A nanobody against Cas2 from Stenotrophomonas

An arginine stands on one of the helices of Cas2, a CRISPR-associated endonuclease from Stenotrophomonas. Its side chain can pair with an acid, donate hydrogen bonds or lie against a ring, and it belongs to the site this nanobody faces. Every structure and every effect on binding described here is computed, not measured.

The target sequence is: MALFLVSYDIIEGNSYDAIIDELKRLGAVRTQRSTYFASVTTDSAPGFLQHLKKFVDPEDRLMVIKLTEKPAHTVGLKGTNAWLEEHFG

The starting nanobody is: QVQLVESGGGSVQAGGSLRLSCVASGDTFRLDSMGWFRQAPGKEREGVAALFILLGRTYYADSVKGRFTVSLDNAKNTVYLQMNSLKPEDTALYYCAAAELKPKDYLNPGDYDYWGQGTQVTVSA

The predicted pose of the binder on its target:
Amino acid sequence: MALFLVSYDIIEGNSYDAIIDELKRLGAVRTQRSTYFASVTTDSAPGFLQHLKKFVDPEDRLMVIKLTEKPAHTVGLKGTNAWLEEHFG
Amino acid sequence: QVQLVESGGGSVQAGGSLRLSCVASGDTFRLDSMGWFRQAPGKEREGVAALFILLGRTYYADSVKGRFTVSLDNAKNTVYLQMNSLKPEDTALYYCAAAELKPKDYLNPGDYDYWGQGTQVTVSA
């Protein structure tokens, strides 16, 4: 399993439903309004991005970064600390 | 566009083991799941084992649970089917398949988009 931060910026008028539903299916945890932590079997950020592109429209923005150390953060959404403890603890 | 190539089929006596391999090539990062299906003469194609790629979650037909193991080597884009304690009833043409979208049923052949040519497995009494 490799760990990723996923950030999206959905263009006004486009839907969030597909990307949110897929992130939920992956068990990803929302840490900020449009930012999730994910643990998945691929260790390829480009590969994970290619998968996630299926769930947004072409003009929507996606960014994926592989986490190689525990991120520093201020206030995260509920579940942020538990996820970080589970995967970096 | 994804191509699937199976290998590892053959003949064994009951109680024996075989390992099937399926190499995927092309746009494989778009795939949701891969699985193994089989078809005996005069029968419908049936699901054997499948894998949700990004979580590694596995699904098995009741008839093979405890005997067969599906696994994925991401570095080689290869899915395996380890078949142990083989029975004559396991004799069939085995197919590798892949789906771009989440299957409604991971063992339903109708939910899969790409198919290999098949590899024969024959189990003698």

Numbering runs sequentially along each chain and follows no antibody scheme. The arginine is the target's Arg25. Its neighbors in the site include helical residues from Gly47 to Lys54 and a loop carrying Thr41, Thr42 and Ser44. All replacements are in the nanobody, and each variant is compared with its parent, the best design so far.

True or false: Arg30 to Ser with Lys102 to Arg would favor binding? False; predicted binding is about the same, and the parent stays. Position 30, in CDR1, bonds to the target's Lys54 through its backbone, which serine does too. In CDR3, Arg102 lies against the target's Arg25 as the lysine did, though their like charges are now close.

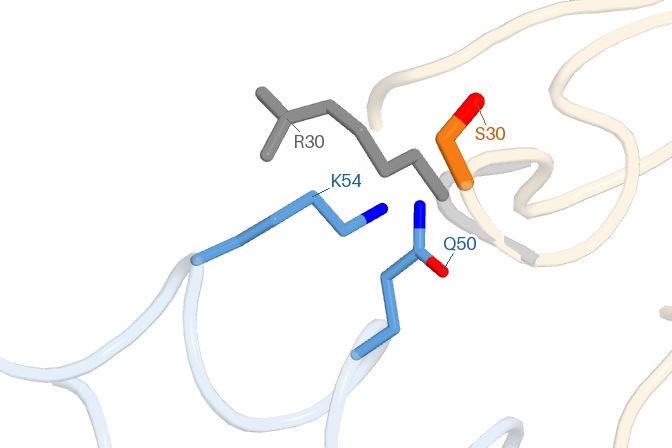
Arg30 to Ser near the target's Gln50 and Lys54, with the old side chain gray, the new one orange and target residues blue. Throughout, dashed lines are the polar contacts of just the one model drawn; the description keeps to bonds found in a majority of the models.

Could Ile53 to Leu, Leu54 to Tyr and Lys102 to Arg cost the nanobody some grip? No, the predicted grip tightens, and this variant becomes the parent. Both CDR2 positions keep their backbone hydrogen bonds to the target's Thr41. Tyr54 gives up leucine's contacts with the target's Leu26 and Val40 but still meets Thr42, Phe48 and His51, while Arg102 stays on Arg25. A ring may suit those aromatic neighbors, though no replacement is isolated here.

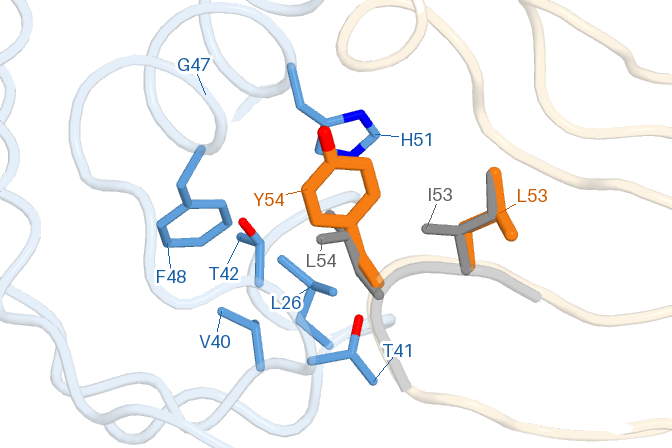
Leu54 to Tyr and Ile53 to Leu, with target residues including Thr41, Phe48 and His51.

Does Leu55 to Phe raise binding? It doesn't; it lowers predicted binding sharply. Leu55, in CDR2, rests against the target's Leu26, and with phenylalanine the nanobody can no longer be placed reliably. Both side chains are hydrophobic, so size or shape is the likelier problem.

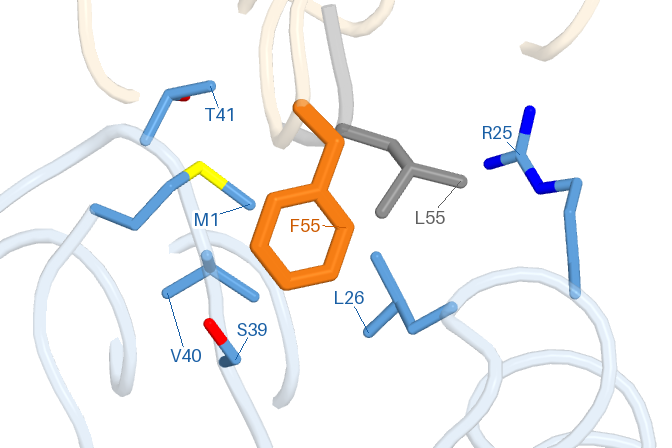
Leu55 to Phe, laid onto the parent's pose, near the target's Arg25, Leu26 and Val40.

Would Asp32 to Glu give the target a stronger partner? No, a much weaker one is predicted, with no dependable binding position. Asp32, in CDR1, forms a salt bridge with the target's Arg25 while sitting close to its Glu22. An extra methylene may carry the charge out of register with the arginine or toward the repelling glutamate.

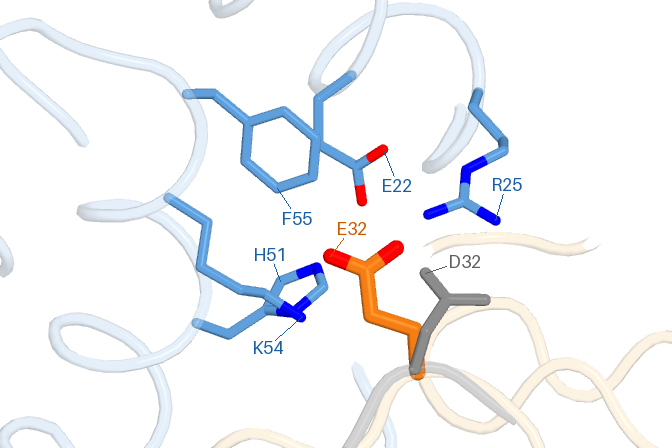
Asp32 to Glu, laid onto the parent's pose, near the target's Glu22 and Arg25.

True or false: Phe29 to Tyr, Arg102 to Phe and Tyr106 to Phe would together favor binding? False; they strongly disfavor predicted binding and leave the pose uncertain. In the parent, Phe29 of CDR1 covers the target's Ser44 and Gly47, Arg102 leans on its Arg25, and Tyr106 of CDR3 hydrogen-bonds to that arginine. Losing the Tyr106 hydroxyl is one possible cause among several.

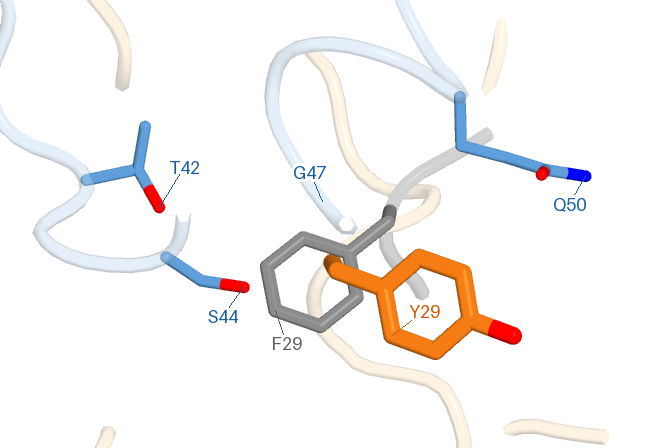
Phe29 to Tyr beside the target's Ser44, Gly47 and Gln50.

Could Arg30 to Ser with Leu101 to Lys loosen the hold? No, the modelled hold tightens, and both replacements are carried forward. Ser30 keeps the backbone bond to the target's Lys54, and neither residue at CDR3 position 101 touches the target consistently. The contacts don't explain this gain.

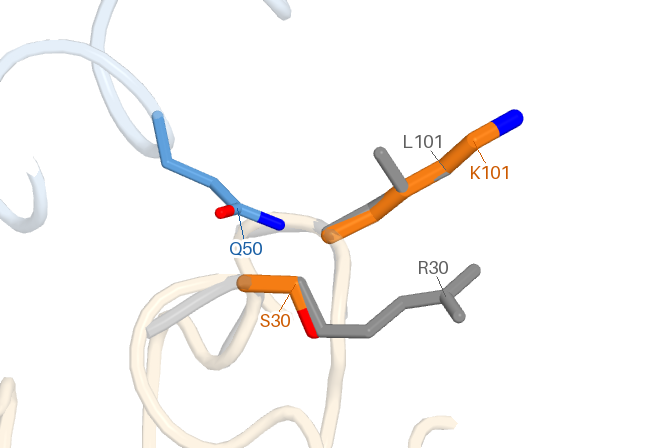
Arg30 to Ser and Leu101 to Lys, with the target's Gln50.

Is binding raised by Phe29 to Trp? It isn't; predicted binding falls. Tryptophan keeps phenylalanine's contacts with the target's Ser44, Gly47 and Gln50 and reaches Thr42 as well. Touching more need not mean fitting better, and the double ring may sit less comfortably on the flat patch the glycine leaves.

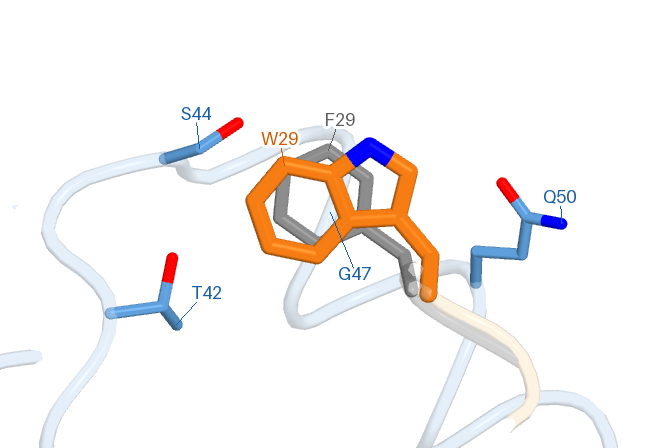
Phe29 to Trp against the target's Thr42, Ser44, Gly47 and Gln50.

Does Arg57 to Val make a stronger partner for the target? No, a far weaker one in the prediction. Arg57, in CDR2, only grazes the target's Arg25, and valine makes no lasting contact. So faint a contact hardly explains the drop; the arginine may instead help support its own loop.

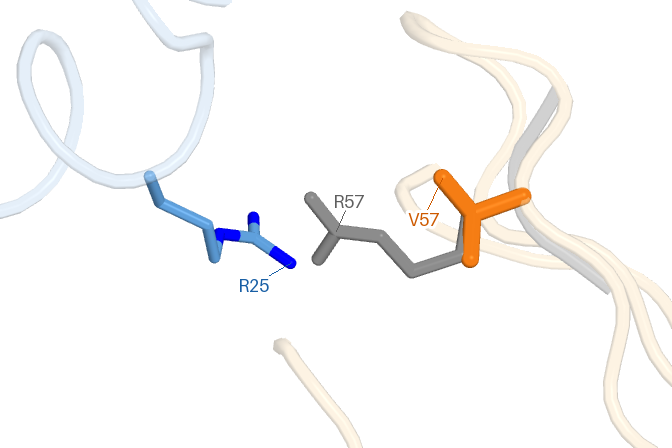
Arg57 to Val near the target's Arg25.

True or false: binding would benefit from Tyr54 to Leu, Arg57 to Ser and Arg102 to Pro? False; predicted binding suffers badly. Leu54 regains the target's Leu26 and Val40 but has less hydrogen bonding to Thr41 than the tyrosine now has. Ser57 loses touch with the target, and Pro102 meets the target's Arg25 and Phe55. Removing Arg57 was costly before and could be again, but its share is unknown.

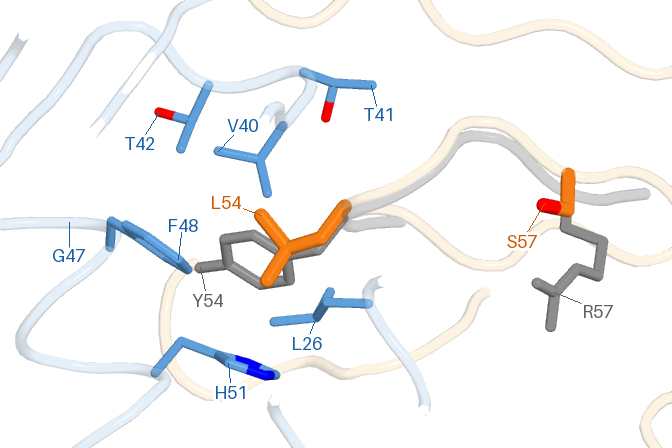
Tyr54 to Leu and Arg57 to Ser, with target residues including Leu26, Val40 and Thr41.

Might Glu100 to Phe cost some grip? No, the computed grip tightens, giving a new parent. This CDR3 position keeps its backbone bond to the target's Lys54, and the ring now lies against that lysine too. Asn74, in the nanobody's framework, gains a further hydrogen bond to the target's Thr41. The glutamate made no salt bridge, so covering the lysine's hydrocarbon stem plausibly offers more than an opposite charge did.

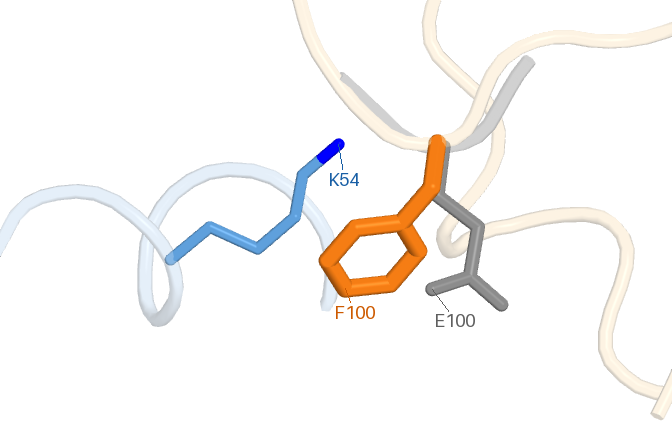
Glu100 to Phe beside the target's Lys54.

Do Phe29 to Ile, Arg57 to Trp and Arg102 to Lys raise binding? They don't; predicted binding drops steeply, and no trustworthy pose emerges. The variant removes the ring over the target's Gly47 and changes both arginines near its Arg25. Lysine served at 102 in the starting design, which makes the other replacements the likelier suspects.

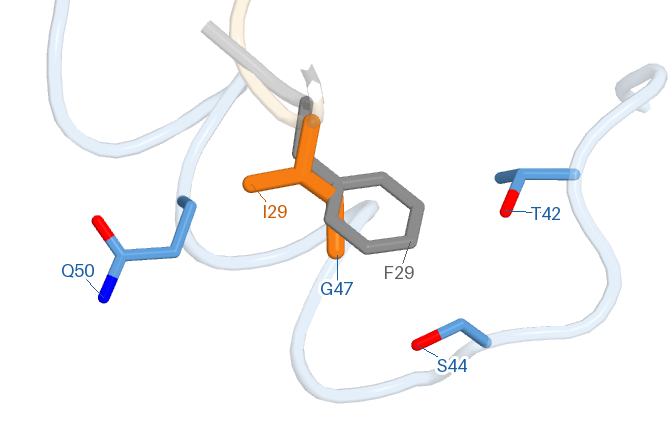
Phe29 to Ile near the target's Ser44, Gly47 and Gln50.

Would the target find a stronger partner with Phe52 to Asp and Arg102 to Phe? No, a much weaker one is expected, and its placement is unresolved. Phe52, in CDR2, lies across the target's Arg25 and Leu26, with Arg102 also against Arg25. An aspartate might attract the arginine but cannot supply a ring's hydrophobic surface. Either replacement, or both, could be responsible.

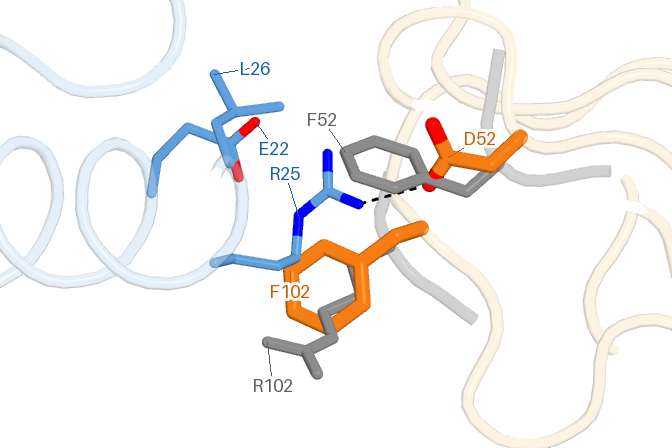
Phe52 to Asp and Arg102 to Phe, with the target's Glu22, Arg25 and Leu26.

True or false: Tyr54 to Phe with Leu55 to Tyr would favor binding? False; the pair heavily disfavors modelled binding. Phe54 keeps the ring contacts with the target's Thr42, Phe48 and His51, but its hydrogen bonding to Thr41 thins, and Asn74 loses its added bond. Tyr55 spreads from the target's Leu26 onto Gly27. As phenylalanine at 55 was costly alone, a ring there may be nudging the loop aside.

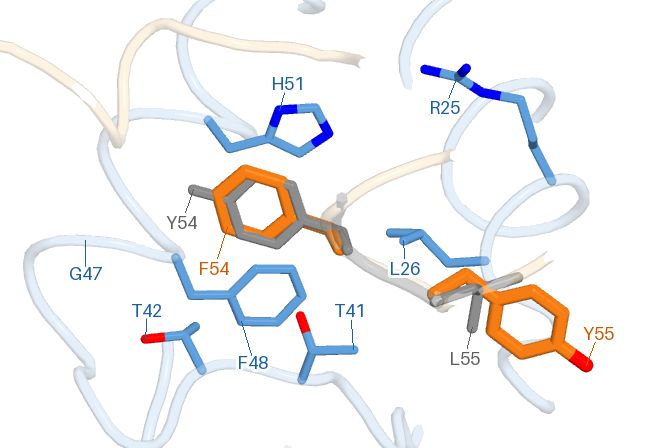
Tyr54 to Phe and Leu55 to Tyr, with target residues including Leu26, Thr41 and Phe48.

Could Asp32 to Glu with Arg102 to Lys weaken the grip? Yes, the predicted grip loosens greatly, and the complex has no reliable arrangement. Both replacements keep their charge and alter side chains that meet the target's Arg25. The result echoes Glu32 alone, again suggesting that the salt bridge needs the shorter acid.

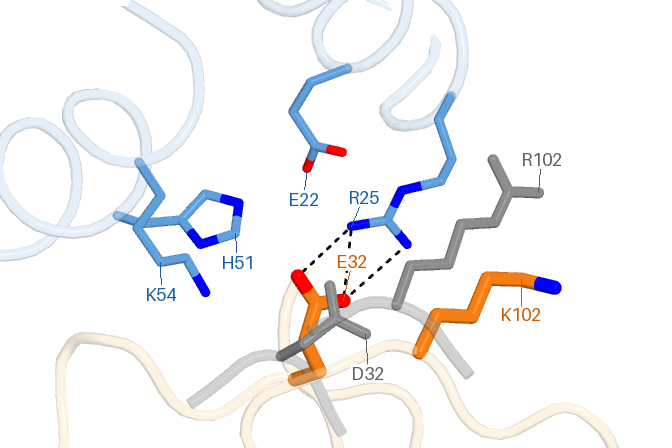
Asp32 to Glu and Arg102 to Lys, with the target's Glu22, Arg25, His51 and Lys54.

Does binding rise with Asp27 to Thr, Tyr54 to Leu and Arg102 to Glu? It doesn't; the prediction is lower. Glu102 turns a like-charge pairing into a salt bridge with the target's Arg25, and Leu54 reaches its Leu26 and Val40 again. However, CDR1 loses the hydrogen bond from Asp27 to the target's Gln50, and Asn74 loses its added bond to Thr41. Whatever the new bridge contributes, it does not offset the rest.

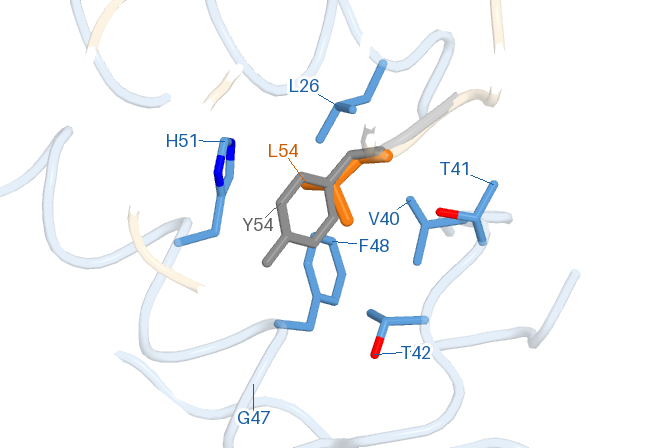
Tyr54 to Leu among the target's Leu26, Val40, Thr41, Phe48 and His51.

Do Arg57 to Tyr and Tyr106 to Leu offer the target a stronger partner? No, a far weaker one is computed, with its position in doubt. Leucine cannot make Tyr106's hydrogen bond to the target's Arg25, and the nearby Arg57 goes too. Losing that arginine has already been costly alone, so the importance of Tyr106 remains an inference.

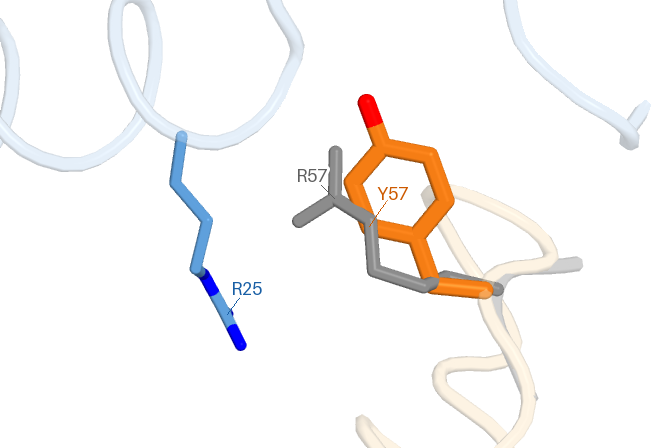
Arg57 to Tyr, laid onto the parent's pose, near the target's Arg25.

True or false: Leu31 to Ser, Gly56 to Leu and Arg102 to Lys would help binding? False; predicted binding is far poorer. Position 31 still just brushes the target's His51 and Lys54, and Lys102 keeps the contact with Arg25. Leu56 presses on the target's Thr41, which glycine scarcely reached, while Tyr54 and Asn74 each lose some hydrogen bonding to it. The added bulk may disturb the CDR2 turn, though it is not tested alone.

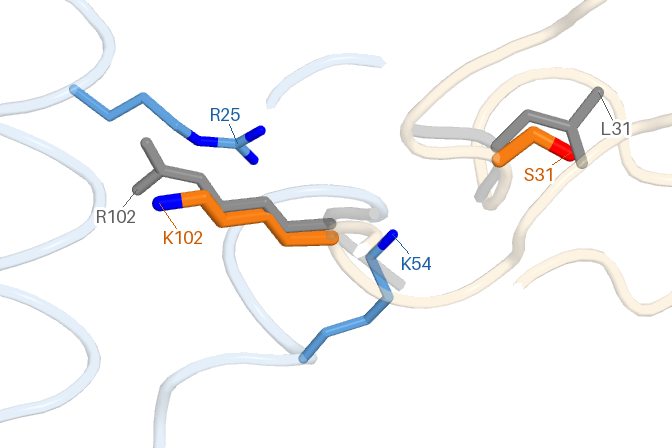
Arg102 to Lys and Leu31 to Ser, with the target's Arg25 and Lys54.

Could Ser30 to Tyr cost the nanobody some of its hold? Yes, the predicted hold loosens. Tyrosine keeps the hydrogen bonds that the parent's serine makes to the target's Gln50 and Lys54, and adds ring contact with Gln50. Yet Asn74 loses its added bond to the target's Thr41, so the ring may shift the nanobody a little.

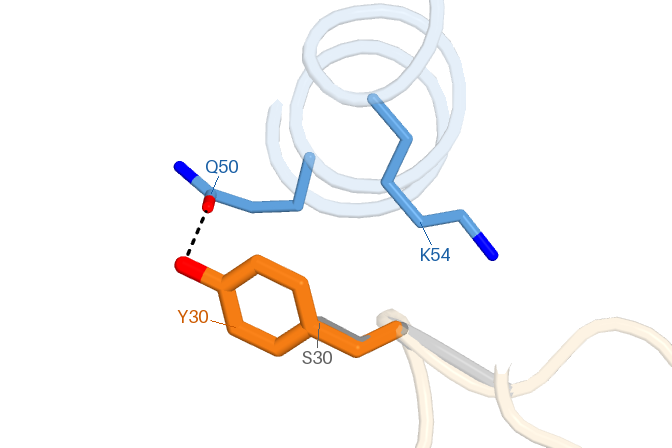
Ser30 to Tyr near the target's Gln50 and Lys54.

Do Phe29 to Ser, Leu31 to Ile and Tyr54 to Leu improve binding? They don't; modelled binding falls a long way. Ser29 touches only the target's Gln50, uncovering Ser44 and Gly47, and Ile31 remains a marginal contact. Leu54 recovers the target's Leu26 and Val40, but both it and Asn74 have less hydrogen bonding to Thr41. Losing the rings plausibly matters most.

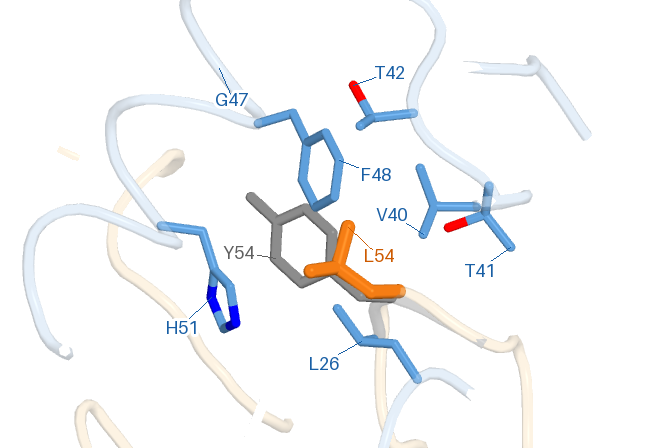
Tyr54 to Leu, with the target's Leu26, Val40, Thr41, Thr42, Phe48 and His51.

The best design overall is the parent established by Glu100 to Phe, which also carries Arg30 to Ser, Ile53 to Leu, Leu54 to Tyr, Leu101 to Lys and Lys102 to Arg. It is predicted to bind far better than the starting nanobody, and its interface is modelled with confidence.

Its sequence is: QVQLVESGGGSVQAGGSLRLSCVASGDTFSLDSMGWFRQAPGKEREGVAALFLYLGRTYYADSVKGRFTVSLDNAKNTVYLQMNSLKPEDTALYYCAAAFKRPKDYLNPGDYDYWGQGTQVTVSA

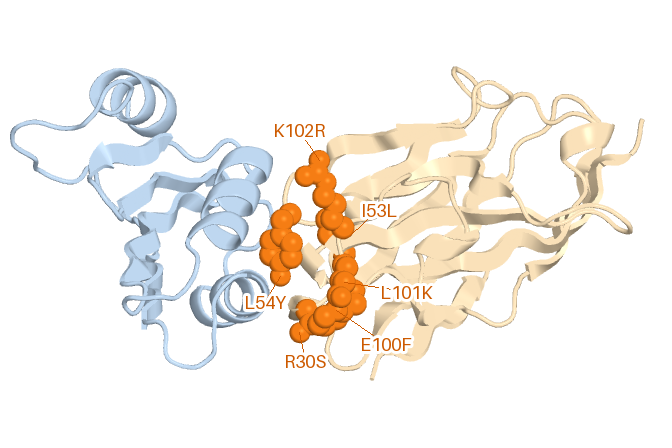
The final complex, with the target pale blue, the nanobody pale orange and side chains that differ from the start as orange spheres.

What does this target want from a binder? Around its Arg25 and Leu26, the predictions favor a short acid at nanobody position 32, leucine at 55 and arginine at 57, despite that residue's faint contact. The ring of Phe52 and the hydroxyl of Tyr106 also look worth keeping, though neither is tested alone, and arginine at 102 is tolerated despite the like charge.

At the target's Thr41, the predictions favor intact hydrogen bonding from the CDR2 backbone and Asn74, with Gly56 left small and Tyr54 against the target's Phe48 and His51; the evidence for both comes from combined replacements. Along the helix from the target's Gly47 to Lys54, they favor phenylalanine at nanobody positions 29 and 100, with Asp27 and a small Ser30 bonding to the target's Gln50.

The changes to avoid are a longer acid at 32, a ring at 55, loss of Arg57, and the extra bulk of Trp29 or Tyr30. On this surface, added contact does not reliably mean better predicted binding.